# Side-chain choices in a minibinder against YgiN

The target is YgiN, a quinol monooxygenase from Pseudomonadota. The site runs from target D71 to T88 across a largely helical surface, then follows the L89–I91 loop to R94 on a strand. All structures and binding effects described here come from computational prediction, not from experiment.

Target sequence: MNTSATERFVSLVGTYEIDPLDAAAFARIATASVDQIAGKPGCLYYSASQDLKQANVFHLTEGWATQEALDAHLSSPDFLTMLEQAFTLRIVRRDIYVSESAGRTLLG

Starting binder sequence: MIEEEIEELREEKERVLGAMREIIKIISEMGKKNPEIRRALYAMLDKAFEIFQKLMRELDELEEEEEEEEE

Folding the sequences together gives this model.
């Protein structure tokens, strides 16, 4: 249960509800984002998921080693290109939370 | 007329999209160097995003009304 190697990091959780007409386009953008982002400096994890109960709802979970790493990502050309593509879609709801975490422990 | 309103909203939507793209370009150029400017630019972008989404909803509603009248 214990992982003494965990350190403070920045957690980001986003939930996006997309108009059903645009859900496939959003899924394509989110899929491409995983490939582009997971290797970035300071990225601890980056995952995009489709909600099991609402096919037009998507969840993004991200971990960044430092605020500086997250800030660099948010200013990067590849992220900003993805953001521009997504902004033209019909987005019903967008909830994005950023938190500072004291650490995490792998349980399984 | 509904047709004129639709055209006016389409033009406004395009202007807002253009503004969003310009804000994104500035974030790309300046965002890493100055966190306070980046936060302000993202705040502006969020507001433009809300306006853009509202315009899309208004257009969808008007275009649905026009389609119903043509039936």
């Amino acid at each position: 249960m214990n992982t003494s190697a965990t350190e403070r990091f920045v957690s980001l959780v986003g939930t996006y509800e997309i108009d059903p007409l645009d859900a496939a386009a959003f899924a394509r953008i989110a899929t491409a984002s995983v490939d582009q982002i997971a290797g970035k400096p300071g990225c601890l994890y980056y995952s995009a998921s489709q909600d099991l109960k609402q096919a037009n709802v998507f969840h993004l979970t991200e971990g960044w080693a430092t605020q500086e790493a997250l800030d660099a990502h948010l200013s990067s050309p590849d992220f900003l290109t993805m953001l521009e593509q997504a902004f033209t879609l019909r987005i019903v709801r967008r909830d994005i939370y950023v938190s500072e975490s004291a650490g995490r422990t792998l349980l399984g | 007329m509904i047709e004129e309103e639709i055209e006016e909203l389409r033009e406004e939507k395009e202007r807002v999209l253009g503004a969003m793209r310009e804000i994104i370009k500035i974030i790309s150029e300046m965002g890493k160097k100055n966190p306070e400017i980046r936060r302000a630019l993202y705040a502006m972008l969020d507001k433009a995003f809300e306006i853009f989404q509202k315009l899309m909803r208004e257009l969808d509603e008007l275009e649905e009304e026009e389609e119903e009248e043509e039936e």

The 71-residue binder meets the site with two helices. Helix 1 lies against target S75, L80, E84 and F87, while helix 2 reaches from target D71 to the loop and R94. Every substitution is in the binder, and each variant is compared with the template, the best design up to that point.

## 1. Q53L

Q53L scores far below the template, and no reliable binding mode is predicted. Binder Q53, in helix 2, rests against target I91 and hydrogen bonds to the backbone of target F87, L89 and I91. Leucine has similar bulk but cannot form side-chain hydrogen bonds, so it probably leaves that backbone without a polar partner.

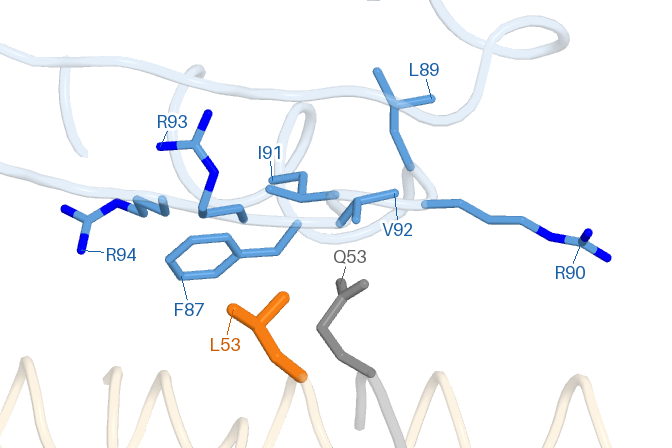
Q53L beside target F87 and L89–R94, with the old side chain in gray, the new one in orange and target residues in blue. Each close-up shows one of several predicted models, with close polar atoms joined by dashes; a bond that most other predictions lack is treated as absent in the text.

## 2. M56H

Predicted binding is sharply reduced by M56H, which leaves the placement of the binder uncertain. Binder M56, a turn further along helix 2, lies against target T88 and R90. A flexible, nonpolar methionine can adapt to such a surface, and the rigid, more polar histidine ring may be unable to.

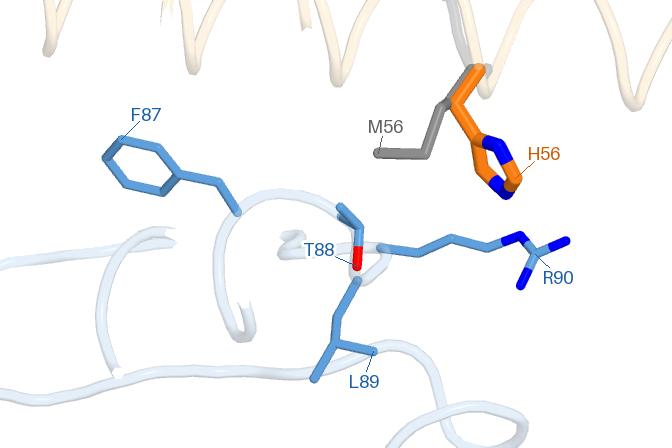
M56H near target F87–R90, with the variant overlaid on the template's pose.

## 3. R21V

With R21V, the design scores below the template. Binder R21, in helix 1, both packs against target E84 and forms a salt bridge with it. Valine keeps the packing but loses the charge pairing, a likely source of the decline. The backbone hydrogen bond between binder K32 and target S75 also disappears.

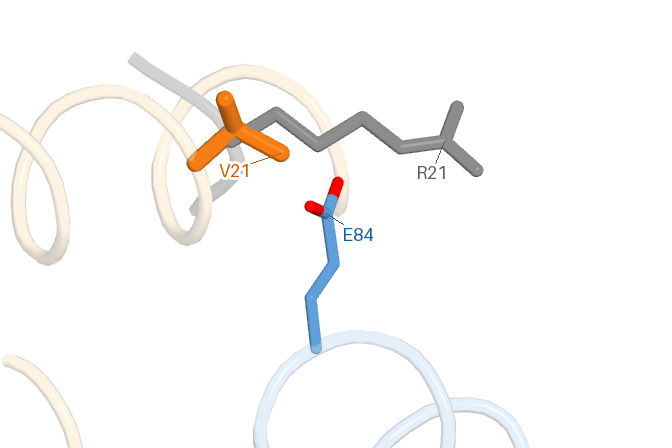
R21V next to target E84.

## 4. R38K

R38K reduces predicted binding. In helix 2, binder R38 lies against target D71 and forms a salt bridge with it. Lysine gives up both interactions and hydrogen bonds to target S75, while binder K32 loses its own bond to S75. Positive charge alone appears insufficient, perhaps because pairing with D71 takes arginine's reach and broad guanidinium group.

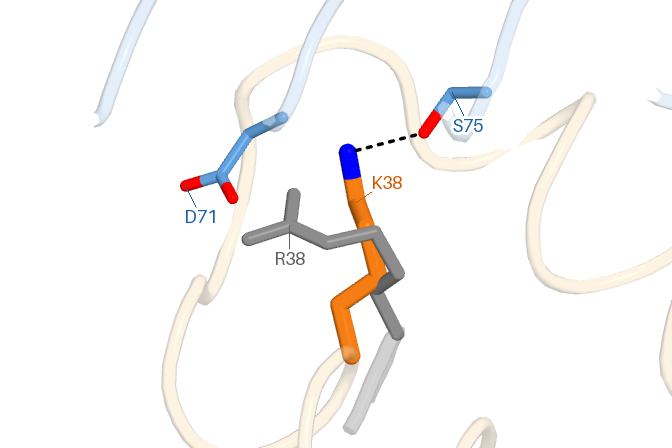
R38K with target D71 and S75.

## 5. D46N

D46N leaves predicted binding essentially unchanged, so the template keeps aspartate. The salt bridge from binder D46, in helix 2, to target R94 becomes a hydrogen bond. A neutral polar partner of similar shape seems to serve this arginine about as well.

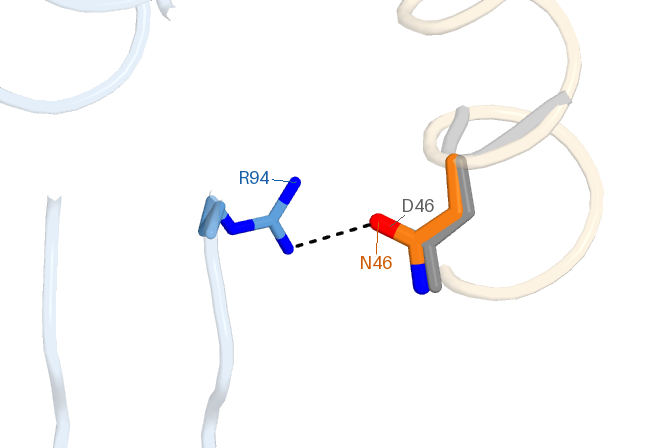
D46N facing target R94.

## 6. I24N+S28N+G31L+F52L

The I24N+S28N+G31L+F52L variant falls far below the template and has no dependable predicted pose. In the template, binder I24 packs against target L80 and E84, and binder F52 against target T88. Binder S28 only grazes target S75 and L80, and binder G31 just reaches S75. Placing polar asparagines beside L80 could be costly, as could adding bulk at 31 or removing the ring at 52, but the effects cannot be separated.

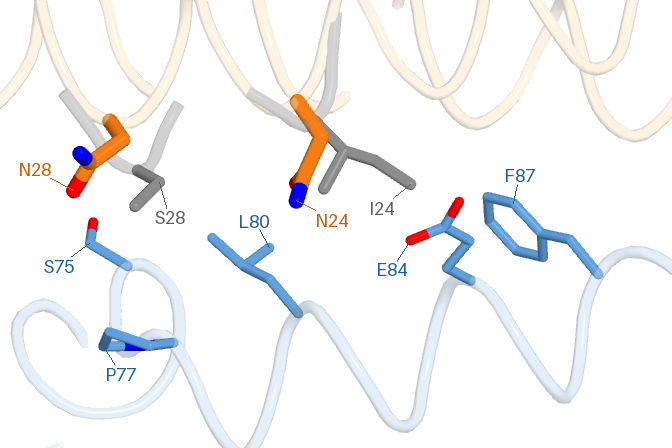
I24N and S28N near target S75, P77, L80, E84 and F87, with the variant superimposed on the template's pose.

## 7. L17K+R38D+D46K+Q53A

Combining L17K+R38D+D46K+Q53A greatly reduces predicted binding, and the model finds no convincing complex. R38D puts an acid opposite target D71, and D46K puts a base opposite target R94, so former attractions may become repulsions. Q53A removes the amide that binds the target loop, while L17K adds charge at a helix 1 position that lightly touches target T88. Any of these could contribute.

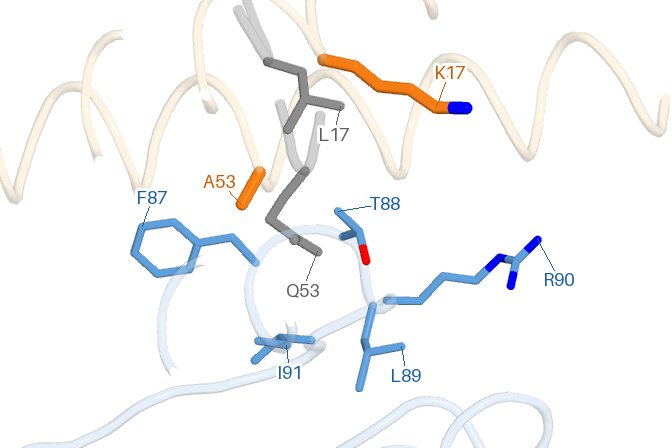
Q53A and L17K near target F87–I91, with the variant placed on the template's pose.

## 8. F52M

F52M scores below the template. The ring of binder F52, in helix 2, packs against target T88, whereas methionine only brushes target F87. Binder M56 gains contact with target L89, but binder Q53 loses its hydrogen bond to the F87 backbone and binder K32 its bond to target S75. In this background, the losses apparently outweigh the gain.

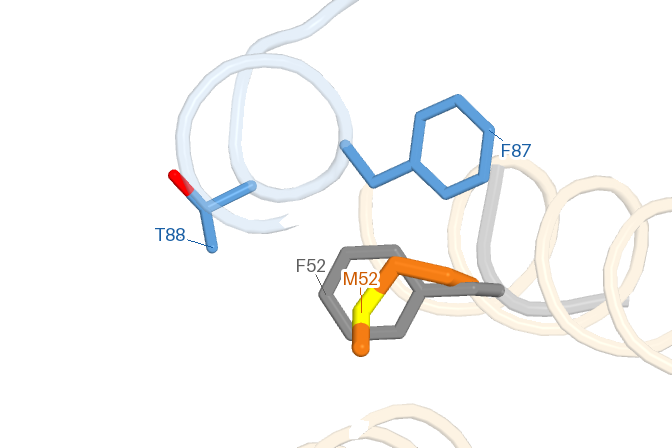
F52M beside target F87 and T88.

## 9. S28I

Predicted binding is improved by S28I, which becomes the template. Serine at this helix 1 position makes only glancing contact with target S75 and L80. Isoleucine packs against target P77 and L80, extending the nonpolar face formed by binder I24 and I27. The gain probably comes from covering a hydrophobic patch that serine is too small and polar to use.

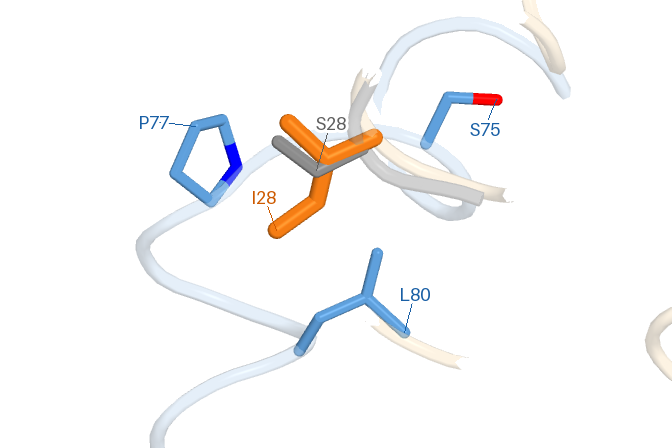
S28I with target S75, P77 and L80.

## 10. F52M

On the template carrying I28, F52M leaves predicted binding about the same and is not adopted. Methionine lightly touches target F87 and T88. As before, binder M56 gains target L89 and binder Q53 loses its bond to the F87 backbone. This time, however, binder K32 does not lose its hydrogen bond, and binder I27 gains contact with target S75. I28 may steady helix 1 enough to absorb the change.

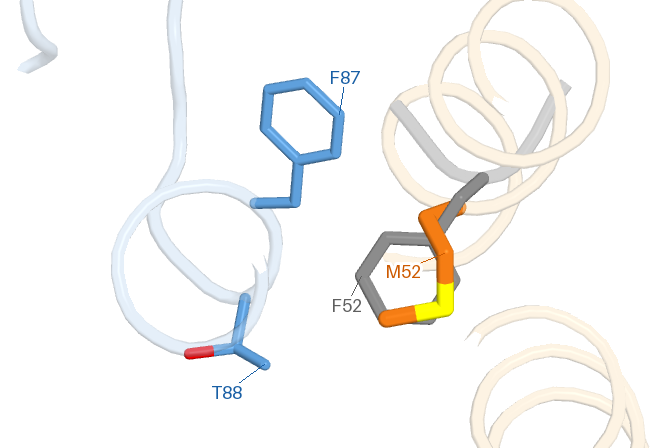
F52M in the I28 background, beside target F87 and T88.

## 11. M20S+R21E+I24N+D46S

M20S+R21E+I24N+D46S scores far below the template, with no well-defined binding mode. Small or polar residues replace binder M20, which packs against target F87, and binder I24, which covers target L80 and E84. R21E sets a negative charge against E84, and D46S removes the acid paired with target R94. The cumulative loss along helix 1 is a plausible cause, though no substitution is isolated.

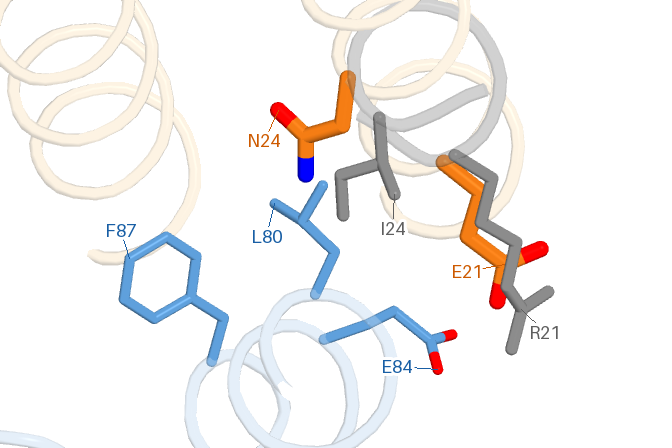
I24N and R21E near target L80, E84 and F87, with the variant overlaid on the template's pose.

## 12. Q53A

On its own, Q53A strongly reduces predicted binding. Alanine cannot hydrogen bond to the backbone of target F87, L89 and I91, and it scarcely reaches I91. A new contact between binder M56 and target L89 does not compensate. Since both a small and a large nonpolar replacement fare badly, glutamine's amide is probably what this position needs.

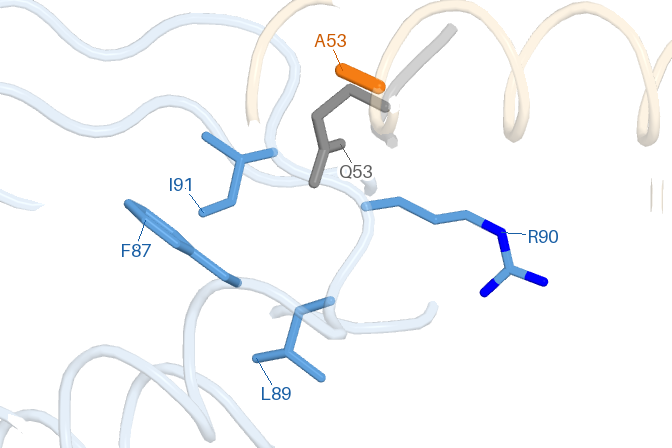
Q53A beside target F87, L89, R90 and I91.

## 13. M20L+R21Y+I28L+Q53H

For M20L+R21Y+I28L+Q53H, predicted binding is much reduced and the binder shifts on the target. Binder L20 has no stable contact, Y21 lies against target L80 instead of pairing with E84, and L28 moves from target P77 and L80 to D71. Binder H53 packs against target F87 and I91 but keeps a backbone hydrogen bond only to L89.

Binder R38 and Y42 find new contacts around target Q67 and D71, while binder I24 and I27 leave L80. The new arrangement seems a poor exchange, but it cannot be traced to one substitution.

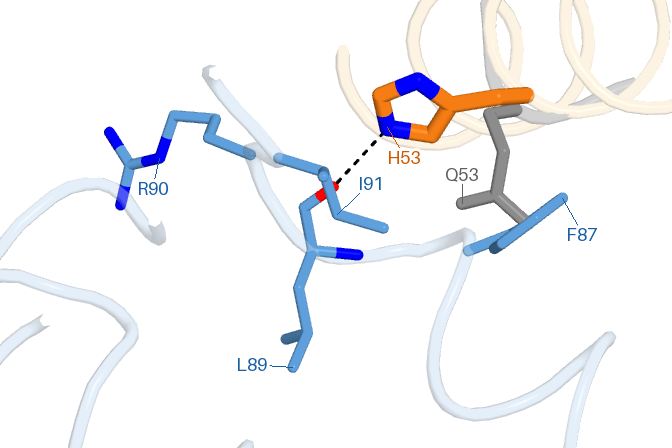
Q53H near target F87, L89, R90 and I91, with the template binder superimposed on the new pose.

## 14. M20F

M20F scores well below the template, a large drop. Binder M20, in helix 1, packs against target F87, and phenylalanine reaches both L83 and F87, but the pose shifts. Binder L17 gains F87, and binder I28 slides from target P77 toward L74 and S75. Binder I24 loses target E84, and I27 loses L80. In these surroundings, the ring seems to fit only by displacing helix 1.

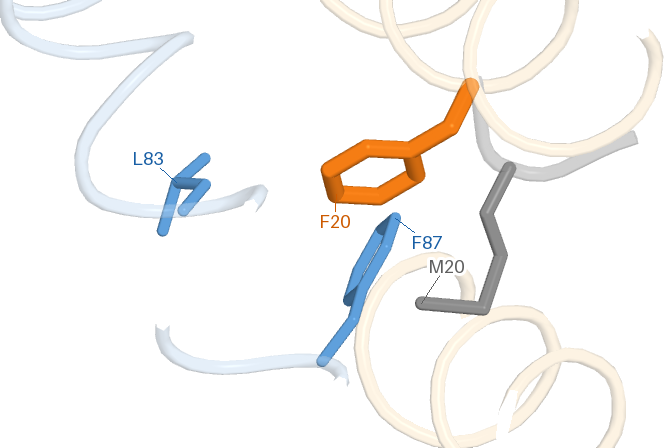
M20F against target L83 and F87.

## 15. M1S+I24K+M30Y+F52M

M1S+I24K+M30Y+F52M improves predicted binding, and all four substitutions pass into the template. Binder K24 still packs against target L80 and adds a salt bridge to target E84. Lysine suits this boundary because it combines a nonpolar stem with a charged tip.

Binder M52 lightly touches target F87 and T88, while binder positions 1 and 30 make no lasting target contact before or after. Binder I27 gains target S75, M56 gains target L89, and L45 loses F87. I24K is a plausible source of the improvement, since F52M alone is neutral on the same template, but it is not tested separately.

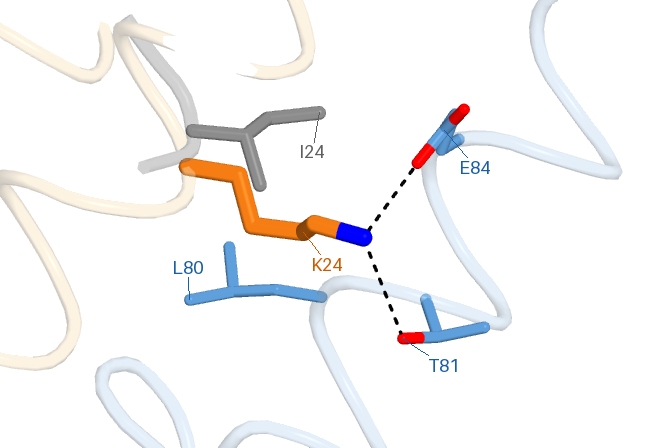
I24K with target L80, T81 and E84.

## 16. R21D+I28V+D46H+F49M

Predicted binding drops steeply with R21D+I28V+D46H+F49M, and no trustworthy pose emerges. R21D turns a partner of target E84 into a like charge, and D46H removes the acid facing target R94. I28V shortens the side chain covering target P77 and L80, while F49M takes away the helix 2 ring lying against target F87 and I91. Their individual shares are unknown.

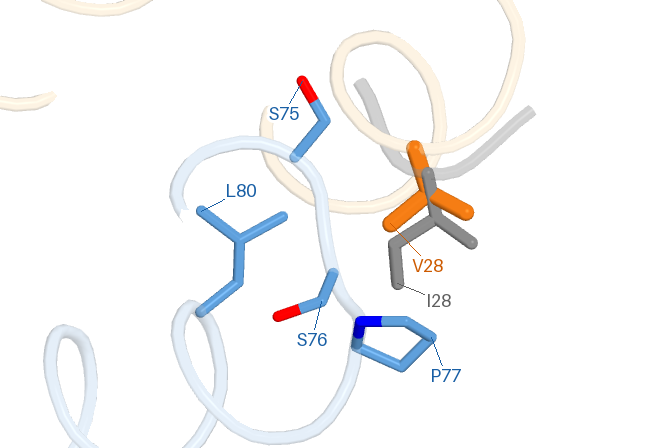
I28V near target S75, S76, P77 and L80, with the variant placed on the template's pose.

## 17. M20F

M20F now scores above the template and is kept. Where methionine contacts target F87, phenylalanine packs against L83, E84 and F87. Binder V16, L17 and A48 also close in on F87, and the pose holds.

The earlier M20F variant lacks only M1S+I24K+M30Y+F52M, so that set accounts for the reversal. Replacing the bulky F52 may make room for a ring at 20, or K24 may hold helix 1 in place. The variants do not distinguish these explanations.

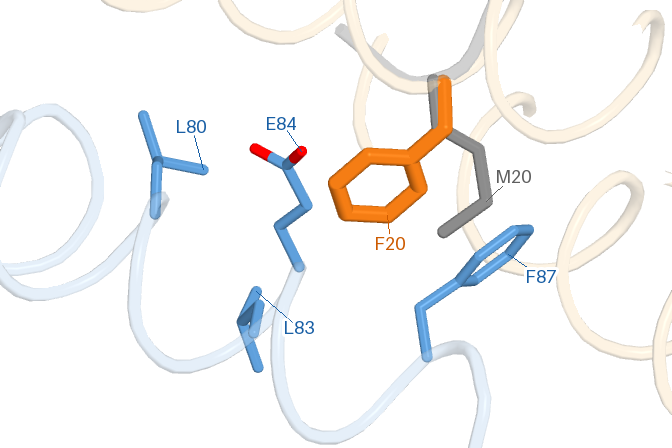
M20F among target L80, L83, E84 and F87.

## What the target favors

The best design carries M1S+M20F+I24K+S28I+M30Y+F52M. It scores far above the starting binder, and its interface is predicted with confidence.

Final binder sequence: SIEEEIEELREEKERVLGAFREIKKIIIEYGKKNPEIRRALYAMLDKAFEIMQKLMRELDELEEEEEEEEE

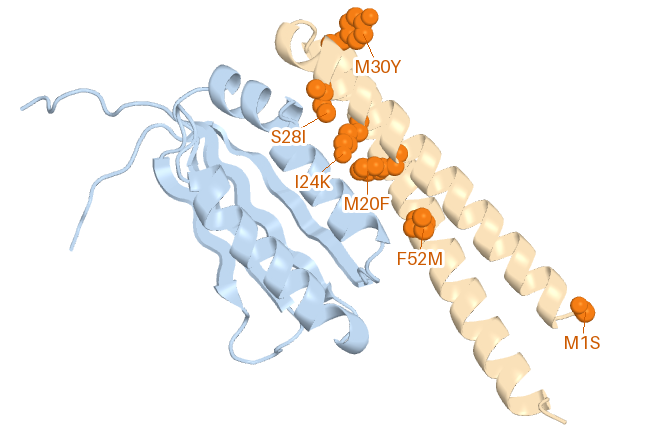
The final complex, with the target in pale blue, the binder in pale orange and side chains that differ from the start as orange spheres.

The predictions favor glutamine at binder position 53, hydrogen bonded to the backbone of target L89 and I91, with methionine at 56 lying along the same loop. Nonpolar replacements at 53 and histidine at 56 are very costly.

Hydrophobic coverage is favored at two target patches. P77 and L80 take binder I28, with I27 also on L80. F87 is surrounded by binder V16, L17, F20, A48, F49 and M52. Phenylalanine at 20 helps only in the background containing K24 and M52, so added bulk there should be judged together with its neighbors.

Around these patches, the models favor binder R21 and K24 against target E84, and arginine over lysine at 38 against target D71. Target R94 accepts either aspartate or asparagine at binder 46. The contacts from binder Y42 to target L74 and from binder D60 to target R90 are present in the starting and final designs but remain untested. The predictions argue against shifting helix 1 from its seat on L80 and E84, and, on the weaker evidence of combined substitutions, against asparagine beside L80 or like charges opposite D71, E84 and R94.